Reading a nanobody interface against a Rhizobium helix-turn-helix protein

A site that mixes oily side chains with charged ones poses a chemical problem: a binder gains by covering nonpolar surface, but pays for every polar group it takes away from water without offering a new partner. Such a site lies across the helices and loops of our target, an HTH cro/C1-type domain-containing protein from Rhizobium. The binder is a nanobody, a single antibody domain whose framework carries three variable loops, CDR1 to CDR3.

Target sequence: MHVFRLPKGALIDMNMVSKIAKSPVAPSVGALLAEARLARGYSLDDVAETTGLTVAEVAALENDADFDASRIRRTASALGILEKICDAPR

Starting nanobody: QVQLVESGGGLVQAGGSLRLSCAASGFTGDIYQMAWFRRAPGKEREFVAAIRWSGGRTFYTDSVKGRFTISRDHAKNTVSLQMNSLRPEDTAVYYCATQPGSTGSLYWGQGTRVTVSA

Predicted complex (target, then binder):
């Protein structure tokens, strides 16, 4: 099993730092879920009821405090963004 | 009983700025999130901006990114929306919404009218 990490001892070029600061950062799974819920005007309770999750479980997903694949997929499916969360073929 | 009081709406010329404010009261617990939505004449209510109460993470709809800034004041339970470079398309009634942490329900204010003239 290989854990991807930045190489040890690599010098951070000041030009690379500038480029990193300008690059868009991909939203987290939690951010994508929150964006979808907000766009629909749903409360946490609305999503909890639809998914069978608790309000606390939905909040944990949105805050990147829970990475359970099943709860993520159920929530993403309820919000219509399953393809955004999963790399699904066309 | 949760109460939301919006203020700061009005008439402004295109290119101008307005700052909306919303104070929340009547909570028995912590706020999870506060947000702004808007309803333009003849349209459905749409999301504008939200801020997570803990940590301050912000969310914006694409059409307002770079022009609007949402902020919070923990001491007053107040959310603000700084609206710059306003366009006639921003004309709407703006609603404050709050998401308490304990119930998961969403509570709505009465709205404040913003009119942007050409």
């Amino acid at each position: 099993m290989h854990v991807f990490r930045l190489p040890k001892g690599a010098l951070i070029d000041m030009n690379m730092v500038s480029k990193i600061a300008k690059s868009p950062v991909a939203p987290s799974v939690g951010a994508l879920l929150a964006e979808a819920r907000l766009a629909r005007g749903y409360s946490l309770d609305d999503v909890a009821e639809t998914t069978g999750l608790t309000v606390a479980e939905v909040a944990a997903l949105e805050n990147d405090a829970d990475f359970d694949a099943s709860r993520i997929r159920r929530t993403a499916s309820a919000l219509g963004i399953l393809e955004k969360i999963c790399d699904a073929p066309r | 009983q949760v109460q939301l009081v919006e203020s700061g709406g009005g008439l402004v010329q295109a290119g101008g700025s307005l700052r909306l404010s919303c104070a929340a009261s009547g909570f028995t617990g912590d706020i999870y999130q506060m947000a702004w939505f808007r309803r333009a004449p003849g349209k459905e209510r749409e999301f504008v901006a939200a801020i997570r109460w803990s940590g301050g993470r912000t969310f914006y709809t694409d059409s307002v990114k770079g022009r609007f800034t949402i902020s919070r004041d923990h001491a007053k339970n107040t959310v603000s929306l700084q609206m710059n470079s306003l366009r006639p398309e921003d004309t709407a009634v703006y609603y404050c919404a709050t998401q308490p942490g304990s119930t998961g329900s969403l509570y709505w204010g009465q709205g404040t009218r913003v009119t942007v003239s050409a």

Residues are numbered sequentially along each chain, not by an antibody scheme. All structures here are predicted, and each outcome comes from comparing computed interfaces rather than from measurement. Each candidate is made from, and judged against, the best design so far, called the parent.

Q: What happens with Gln99→Tyr, in the nanobody's CDR3?

A: The modelled interaction gets much weaker. In the parent, Gln99 rests against the target's Leu44 and hydrogen-bonds to its backbone. The tyrosine candidate cannot be placed reliably, so its contacts are unknown, but a rigid ring probably cannot put a polar group where the slim glutamine does.

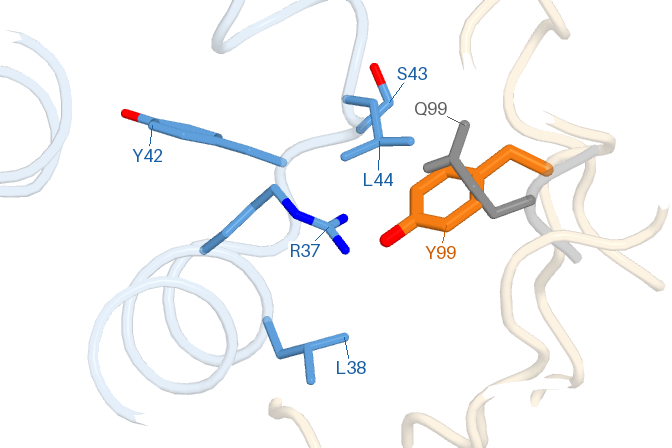
Gln99→Tyr laid onto the parent's pose, with the old side chain gray, the new one orange and target residues, including Arg37 and Leu44, blue. In every panel, a dashed line is a polar contact in that particular model; the text goes by what most predictions agree on, which may be fewer bonds.

Q: How does Gly104→Ser, further along CDR3, fare?

A: It underperforms badly in silico. Gly104 uses its backbone to hydrogen-bond with the target's Ser43 and with the backbones of Leu44 and Asp45, where a loop turns into a helix. No dependable complex emerges with serine. Such a close approach between main chains may leave no room for even a small side chain.

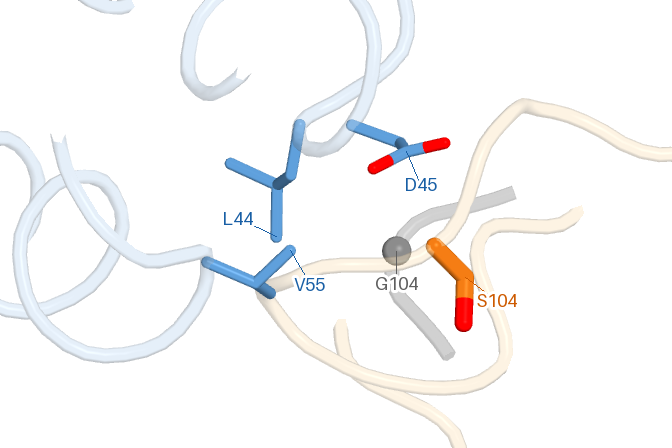
Gly104→Ser overlaid on the parent's pose, beside target Leu44, Asp45 and Val55.

Q: What about Tyr32→Leu in CDR1 together with Gly104→Leu?

A: This candidate is expected to be a far weaker binder. The parent's Tyr32 lies against target Leu44 and Ala59 and hydrogen-bonds to Glu62. Leucine has no hydroxyl for that bond, and at 104 it adds bulk beside the target's backbone. The binding geometry is uncertain, and either substitution could be responsible.

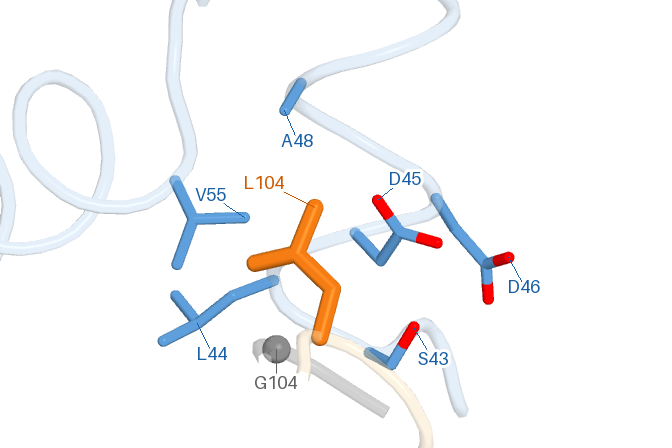
Gly104→Leu on the parent's pose, with nearby target residues including Ser43, Leu44 and Asp45.

Q: And Tyr32→Asn combined with Ser105→Gln in CDR3?

A: Again the modelled interaction weakens sharply. Asparagine is polar but lacks the ring that meets target Leu44 and Ala59, while the parent's Ser105 only grazes target Ser43 and Asp45. That makes the lost tyrosine the likelier cause, although the pair yields no trustworthy structure and does not separate the two effects.

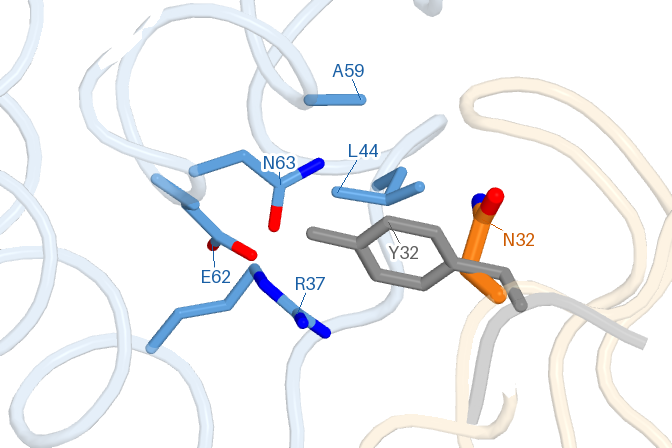
Tyr32→Asn superimposed on the parent's pose, near target Leu44, Ala59 and Glu62.

Q: How does Gln99→Ile compare with the parent?

A: It underperforms by a wide margin in silico, and its placement is unresolved. Isoleucine could in principle keep nonpolar contact with target Leu44, but its branched side chain cannot make glutamine's hydrogen bond to that residue's backbone. The position seems to need reach and a polar tip.

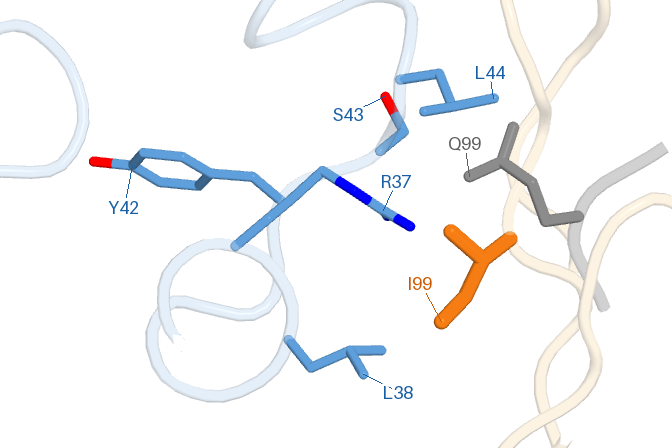
Gln99→Ile laid onto the parent's pose, with target Arg37, Leu38, Tyr42, Ser43 and Leu44.

Q: What does Gly104→Leu do alone?

A: Predicted binding is far weaker, with no settled arrangement of the two proteins. This substitution is therefore damaging even with the binder's Tyr32 intact, plausibly because it disrupts glycine's backbone bonds to target Ser43, Leu44 and Asp45. The starting design is still the parent.

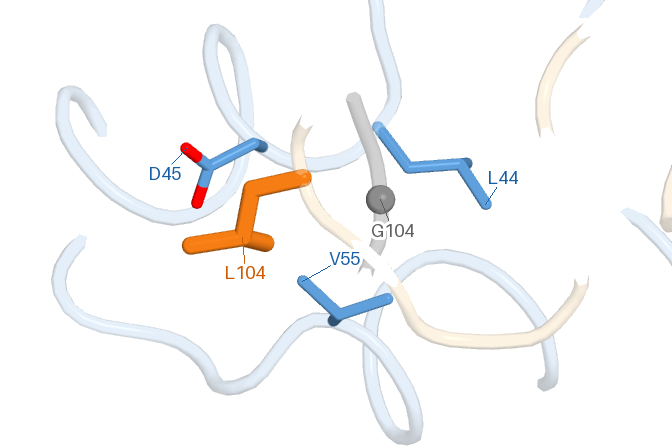
Gly104→Leu overlaid on the parent's pose, facing target Leu44, Asp45 and Val55.

Q: What follows from Gln33→Met in CDR1 plus Ser105→Arg?

A: The modelled interaction gets stronger, and both substitutions are carried forward. Gln33 only brushes target Arg37 and Leu38, whereas Met33 settles against Leu38, a natural partner for a flexible nonpolar chain. The binder's Phe37 also reaches that leucine. Arg105, like the serine before it, hardly meets target Ser43 and Asp45.

There are costs: binder Arg52 loses its salt bridge to target Glu62, and binder Gln99 its hydrogen bond to target Leu44. The contacts point to methionine as the source of the gain, but this pair alone cannot establish that.

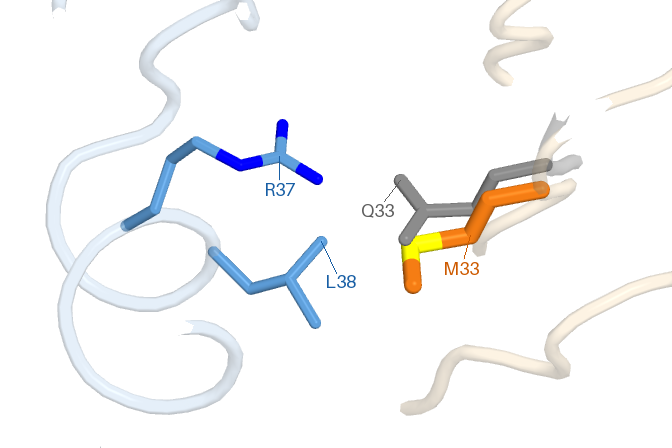
Gln33→Met beside target Arg37 and Leu38.

Q: How does this parent respond to Ala50→Trp in CDR2 with Gly104→Lys?

A: The candidate underperforms severely in silico. Ala50 sits against target Leu38, and Gly104 against the backbone of target Leu44 and Asp45. Both tiny residues become large ones, so crowding is plausible at either place, though there is no reliable structure to show it.

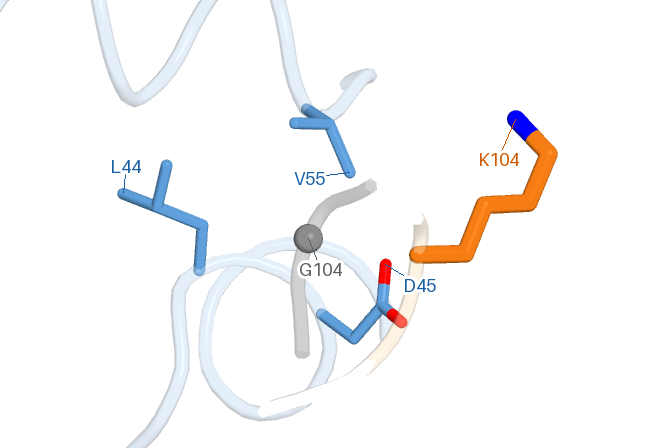
Gly104→Lys on the parent's pose, with target Leu44, Asp45 and Val55.

Q: What is the effect of Met33→Arg?

A: A much weaker binder is expected. Methionine offers target Leu38 a nonpolar surface, whereas arginine brings a positive charge toward that leucine and the neighboring Arg37. Burial of the charge or repulsion could explain the result, but the new contacts cannot be read with confidence.

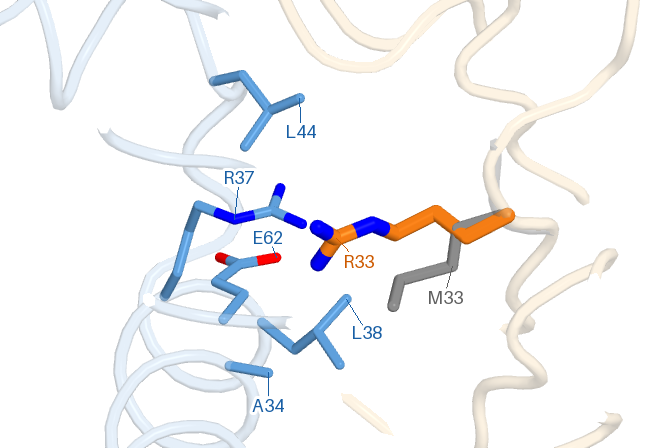
Met33→Arg superimposed on the parent's pose, among target residues including Arg37, Leu38 and Glu62.

Q: What if Tyr32→Leu and Ala50→Trp come together?

A: The computed interaction becomes far weaker, and no convincing complex forms. One substitution removes tyrosine's ring and its hydrogen bond to target Glu62; the other puts the largest side chain where a methyl group meets target Leu38. Their shares of the loss are unknown.

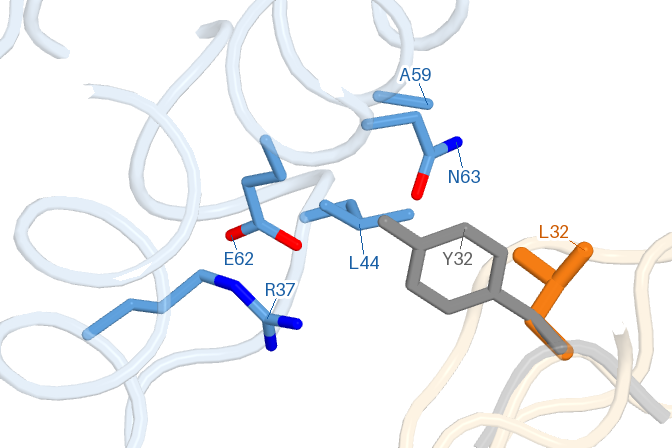
Tyr32→Leu laid onto the parent's pose, near target Leu44, Ala59 and Glu62.

Q: How does Gly101→Ser, in CDR3, fare?

A: It outperforms the parent in silico and takes its place. Neither residue makes a lasting contact with the target, so direct contacts do not explain the gain. However, binder Gln99 recovers its hydrogen bond to the backbone of target Leu44. Replacing a flexible glycine may steady the loop in a useful shape.

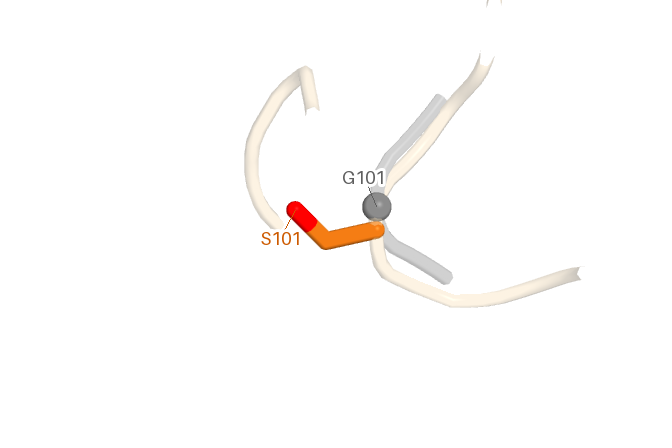
Gly101→Ser, with no target residue close enough to draw.

Q: What happens on reversing an earlier substitution, with Met33→Gln?

A: The modelled interaction gets weaker, so methionine stays. Its snug contact with target Leu38 gives way to glutamine's glancing approach to Arg37 and Leu38. Because binder Arg105 is unchanged, this comparison shows that Met33 contributes in its own right, probably by covering the leucine.

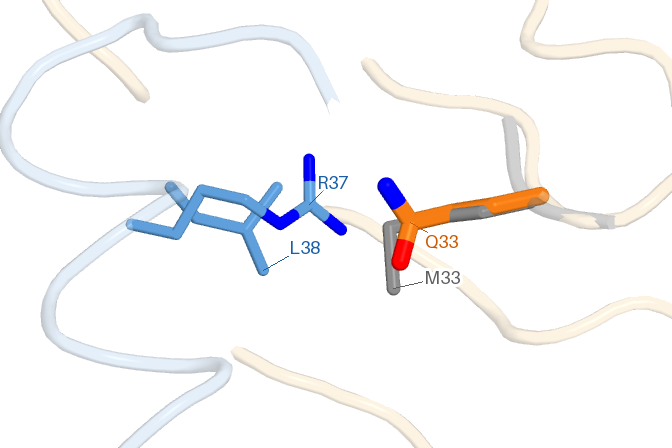
Met33→Gln next to target Arg37 and Leu38.

Q: What about Gln99→Glu?

A: This candidate is expected to be a stronger binder, and it becomes the parent. Glutamate has nearly the shape of glutamine and keeps both the contact with target Leu44 and the hydrogen bond to its backbone. Its negative charge adds a salt bridge to target Arg37. Nearby, binder Arg105 now leans on target Asp45 and forms a salt bridge with it. The likely lesson is to add a complementary charge while preserving the existing fit.

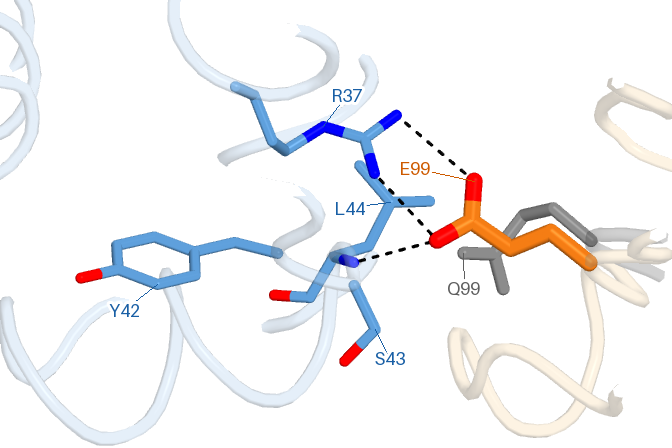
Gln99→Glu with target Arg37, Tyr42, Ser43 and Leu44.

Q: What does glutamate do elsewhere in the loop, as Gly104→Glu?

A: It underperforms heavily in silico. Glu104 reaches target Val55 and keeps the backbone bond to Asp45, but glycine's bonds to Ser43 and Leu44 disappear. Binder Arg105 no longer lies closely against target Asp45. Binder Phe37 gains contact with target Leu38, and binder Leu106 with target Gly41 and Tyr42, yet these additions apparently cannot replace the backbone pairing.

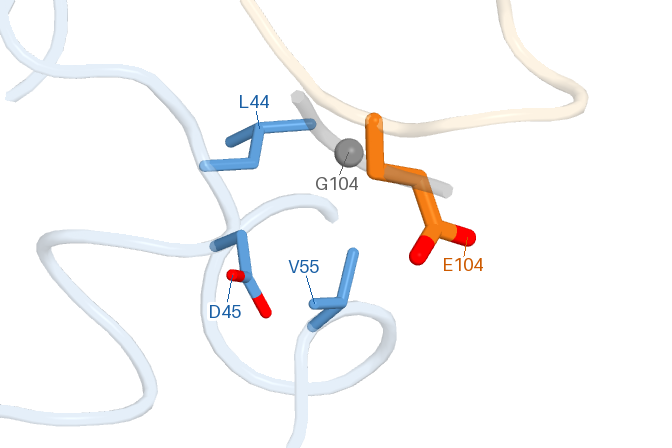
Gly104→Glu beside target Leu44, Asp45 and Val55.

Q: How do Glu99→Pro and Leu106→Thr, both in CDR3, work together?

A: Predicted binding falls steeply, leaving the nanobody's position in doubt. Proline can reproduce neither glutamate's salt bridge to target Arg37 nor its hydrogen bond to Leu44, and it constrains the backbone. Threonine shortens the side chain that rests on target Ser43. Either change, or both, may matter.

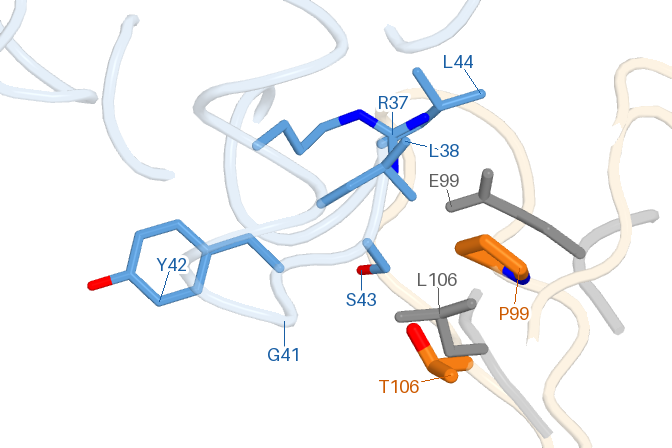
Glu99→Pro and Leu106→Thr overlaid on the parent's pose, near target Arg37, Ser43 and Leu44.

Q: What comes of Ala50→Lys?

A: The modelled interaction gets much weaker. Lysine still touches target Leu38, as alanine does, but the binder's Phe59 loses contact with target Ala31, Ala34 and Leu38. The longer side chain appears to push that ring off the helix. A substitution can keep its own contact while spoiling a neighbor's.

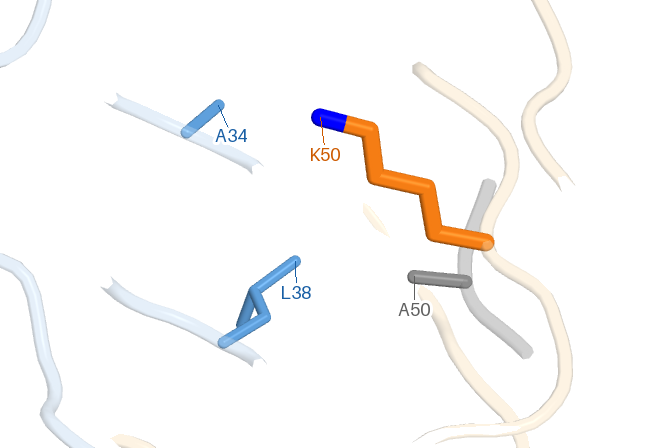
Ala50→Lys with target Ala34 and Leu38.

Q: And Leu106→Gln?

A: A weaker binder is expected. Glutamine keeps leucine's contact with target Ser43 and adds a hydrogen bond to the backbone of Tyr42. Meanwhile, binder Glu99 loses its close fit against target Leu44, and binder Gly104 its bond to target Ser43. The new bond seems to come at the expense of the loop's overall seating.

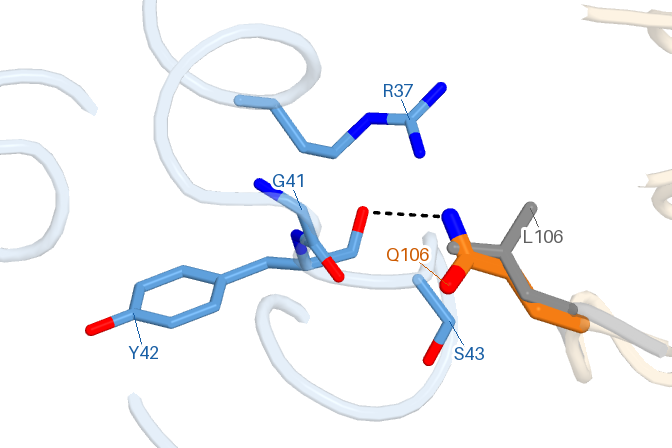
Leu106→Gln beside target Arg37, Gly41, Tyr42 and Ser43.

Q: How does Ser101→Ala with Leu106→Met compare?

A: The modelled interaction is essentially unchanged, and the parent is retained. Ala101 only skims target Val55, as Ser101 does in this parent, and methionine takes over leucine's contact with target Ser43. Both positions appear to tolerate conservative changes, although opposing effects could be cancelling.

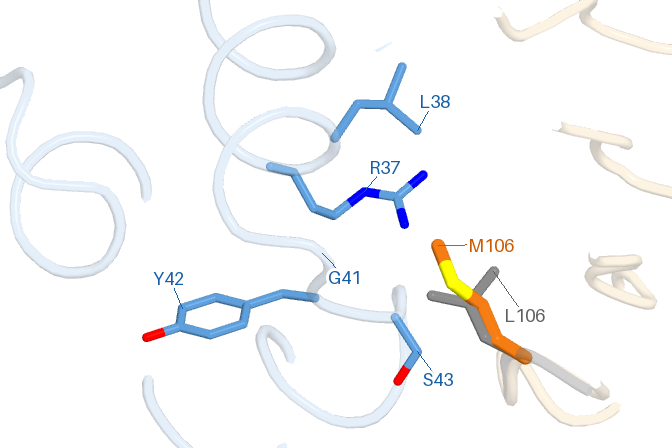
Leu106→Met among target residues including Gly41, Tyr42 and Ser43.

Q: What happens with Gly104→Ile?

A: It greatly underperforms the parent in silico. Isoleucine makes nonpolar contact with target Leu44 and Val55 but gives up glycine's backbone hydrogen bonds. Binder Ala50 and Phe59 part from target Leu38, and binder Glu99 no longer fits against target Leu44. New contacts from binder Phe37 and Leu106 do not compensate, suggesting that bulk here shifts the whole interface.

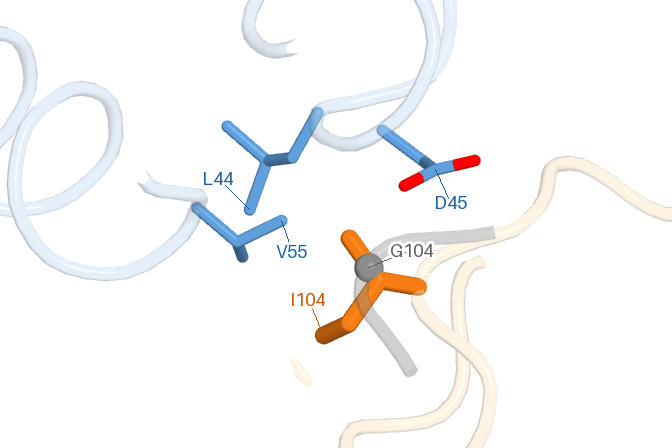
Gly104→Ile facing target Leu44, Asp45 and Val55.

The best design overall carries Gln33→Met, Gln99→Glu, Gly101→Ser and Ser105→Arg. Its interface is confidently predicted, and it is expected to be a much stronger binder than the starting nanobody.

Final nanobody: QVQLVESGGGLVQAGGSLRLSCAASGFTGDIYMMAWFRRAPGKEREFVAAIRWSGGRTFYTDSVKGRFTISRDHAKNTVSLQMNSLRPEDTAVYYCATEPSSTGRLYWGQGTRVTVSA

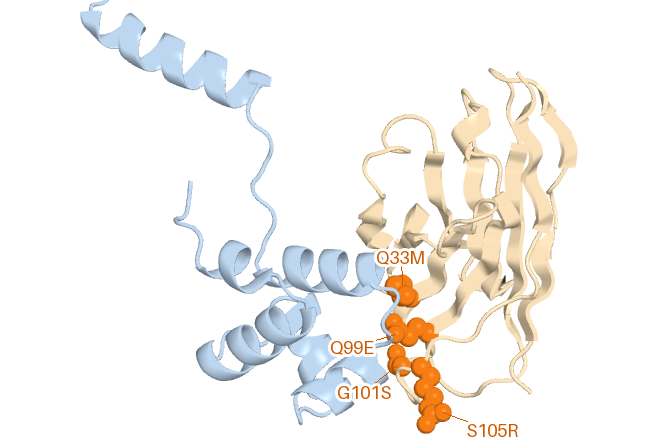
The whole final complex, with the target pale blue, the binder pale orange and side chains that differ from the start as orange spheres.

Against this target, the predictions favor a CDR3 that comes right up to the target's backbone at Ser43, Leu44 and Asp45. That calls for glycine at binder position 104, where every replacement tried fares far worse. Position 99 does best with a slender, acidic glutamate, which serves both the backbone of target Leu44 and the charge of Arg37. Binder Arg105 pairs with target Asp45, though its separate benefit is untested. Leucine, or perhaps methionine, suits position 106, and serine, or perhaps alanine, suits 101.

They also favor a nonpolar cover for target Leu38, made from binder Met33, Phe47, Phe59 and a small Ala50, with Phe37 against target Gly41 alongside. Binder Tyr32 joins a ring against target Leu44 and Ala59 to a hydrogen bond with Glu62, and looks worth keeping, although it is only ever replaced in paired substitutions. Binder Arg52, never varied, meets target Glu62 and Asn63 in the final model.

The changes to avoid, by these predictions, are a side chain at binder position 104, bulk at 50, a polar or positive residue at 33, an aromatic or branched one at 99, and an extra hydrogen bond at 106 that costs neighboring residues their fit.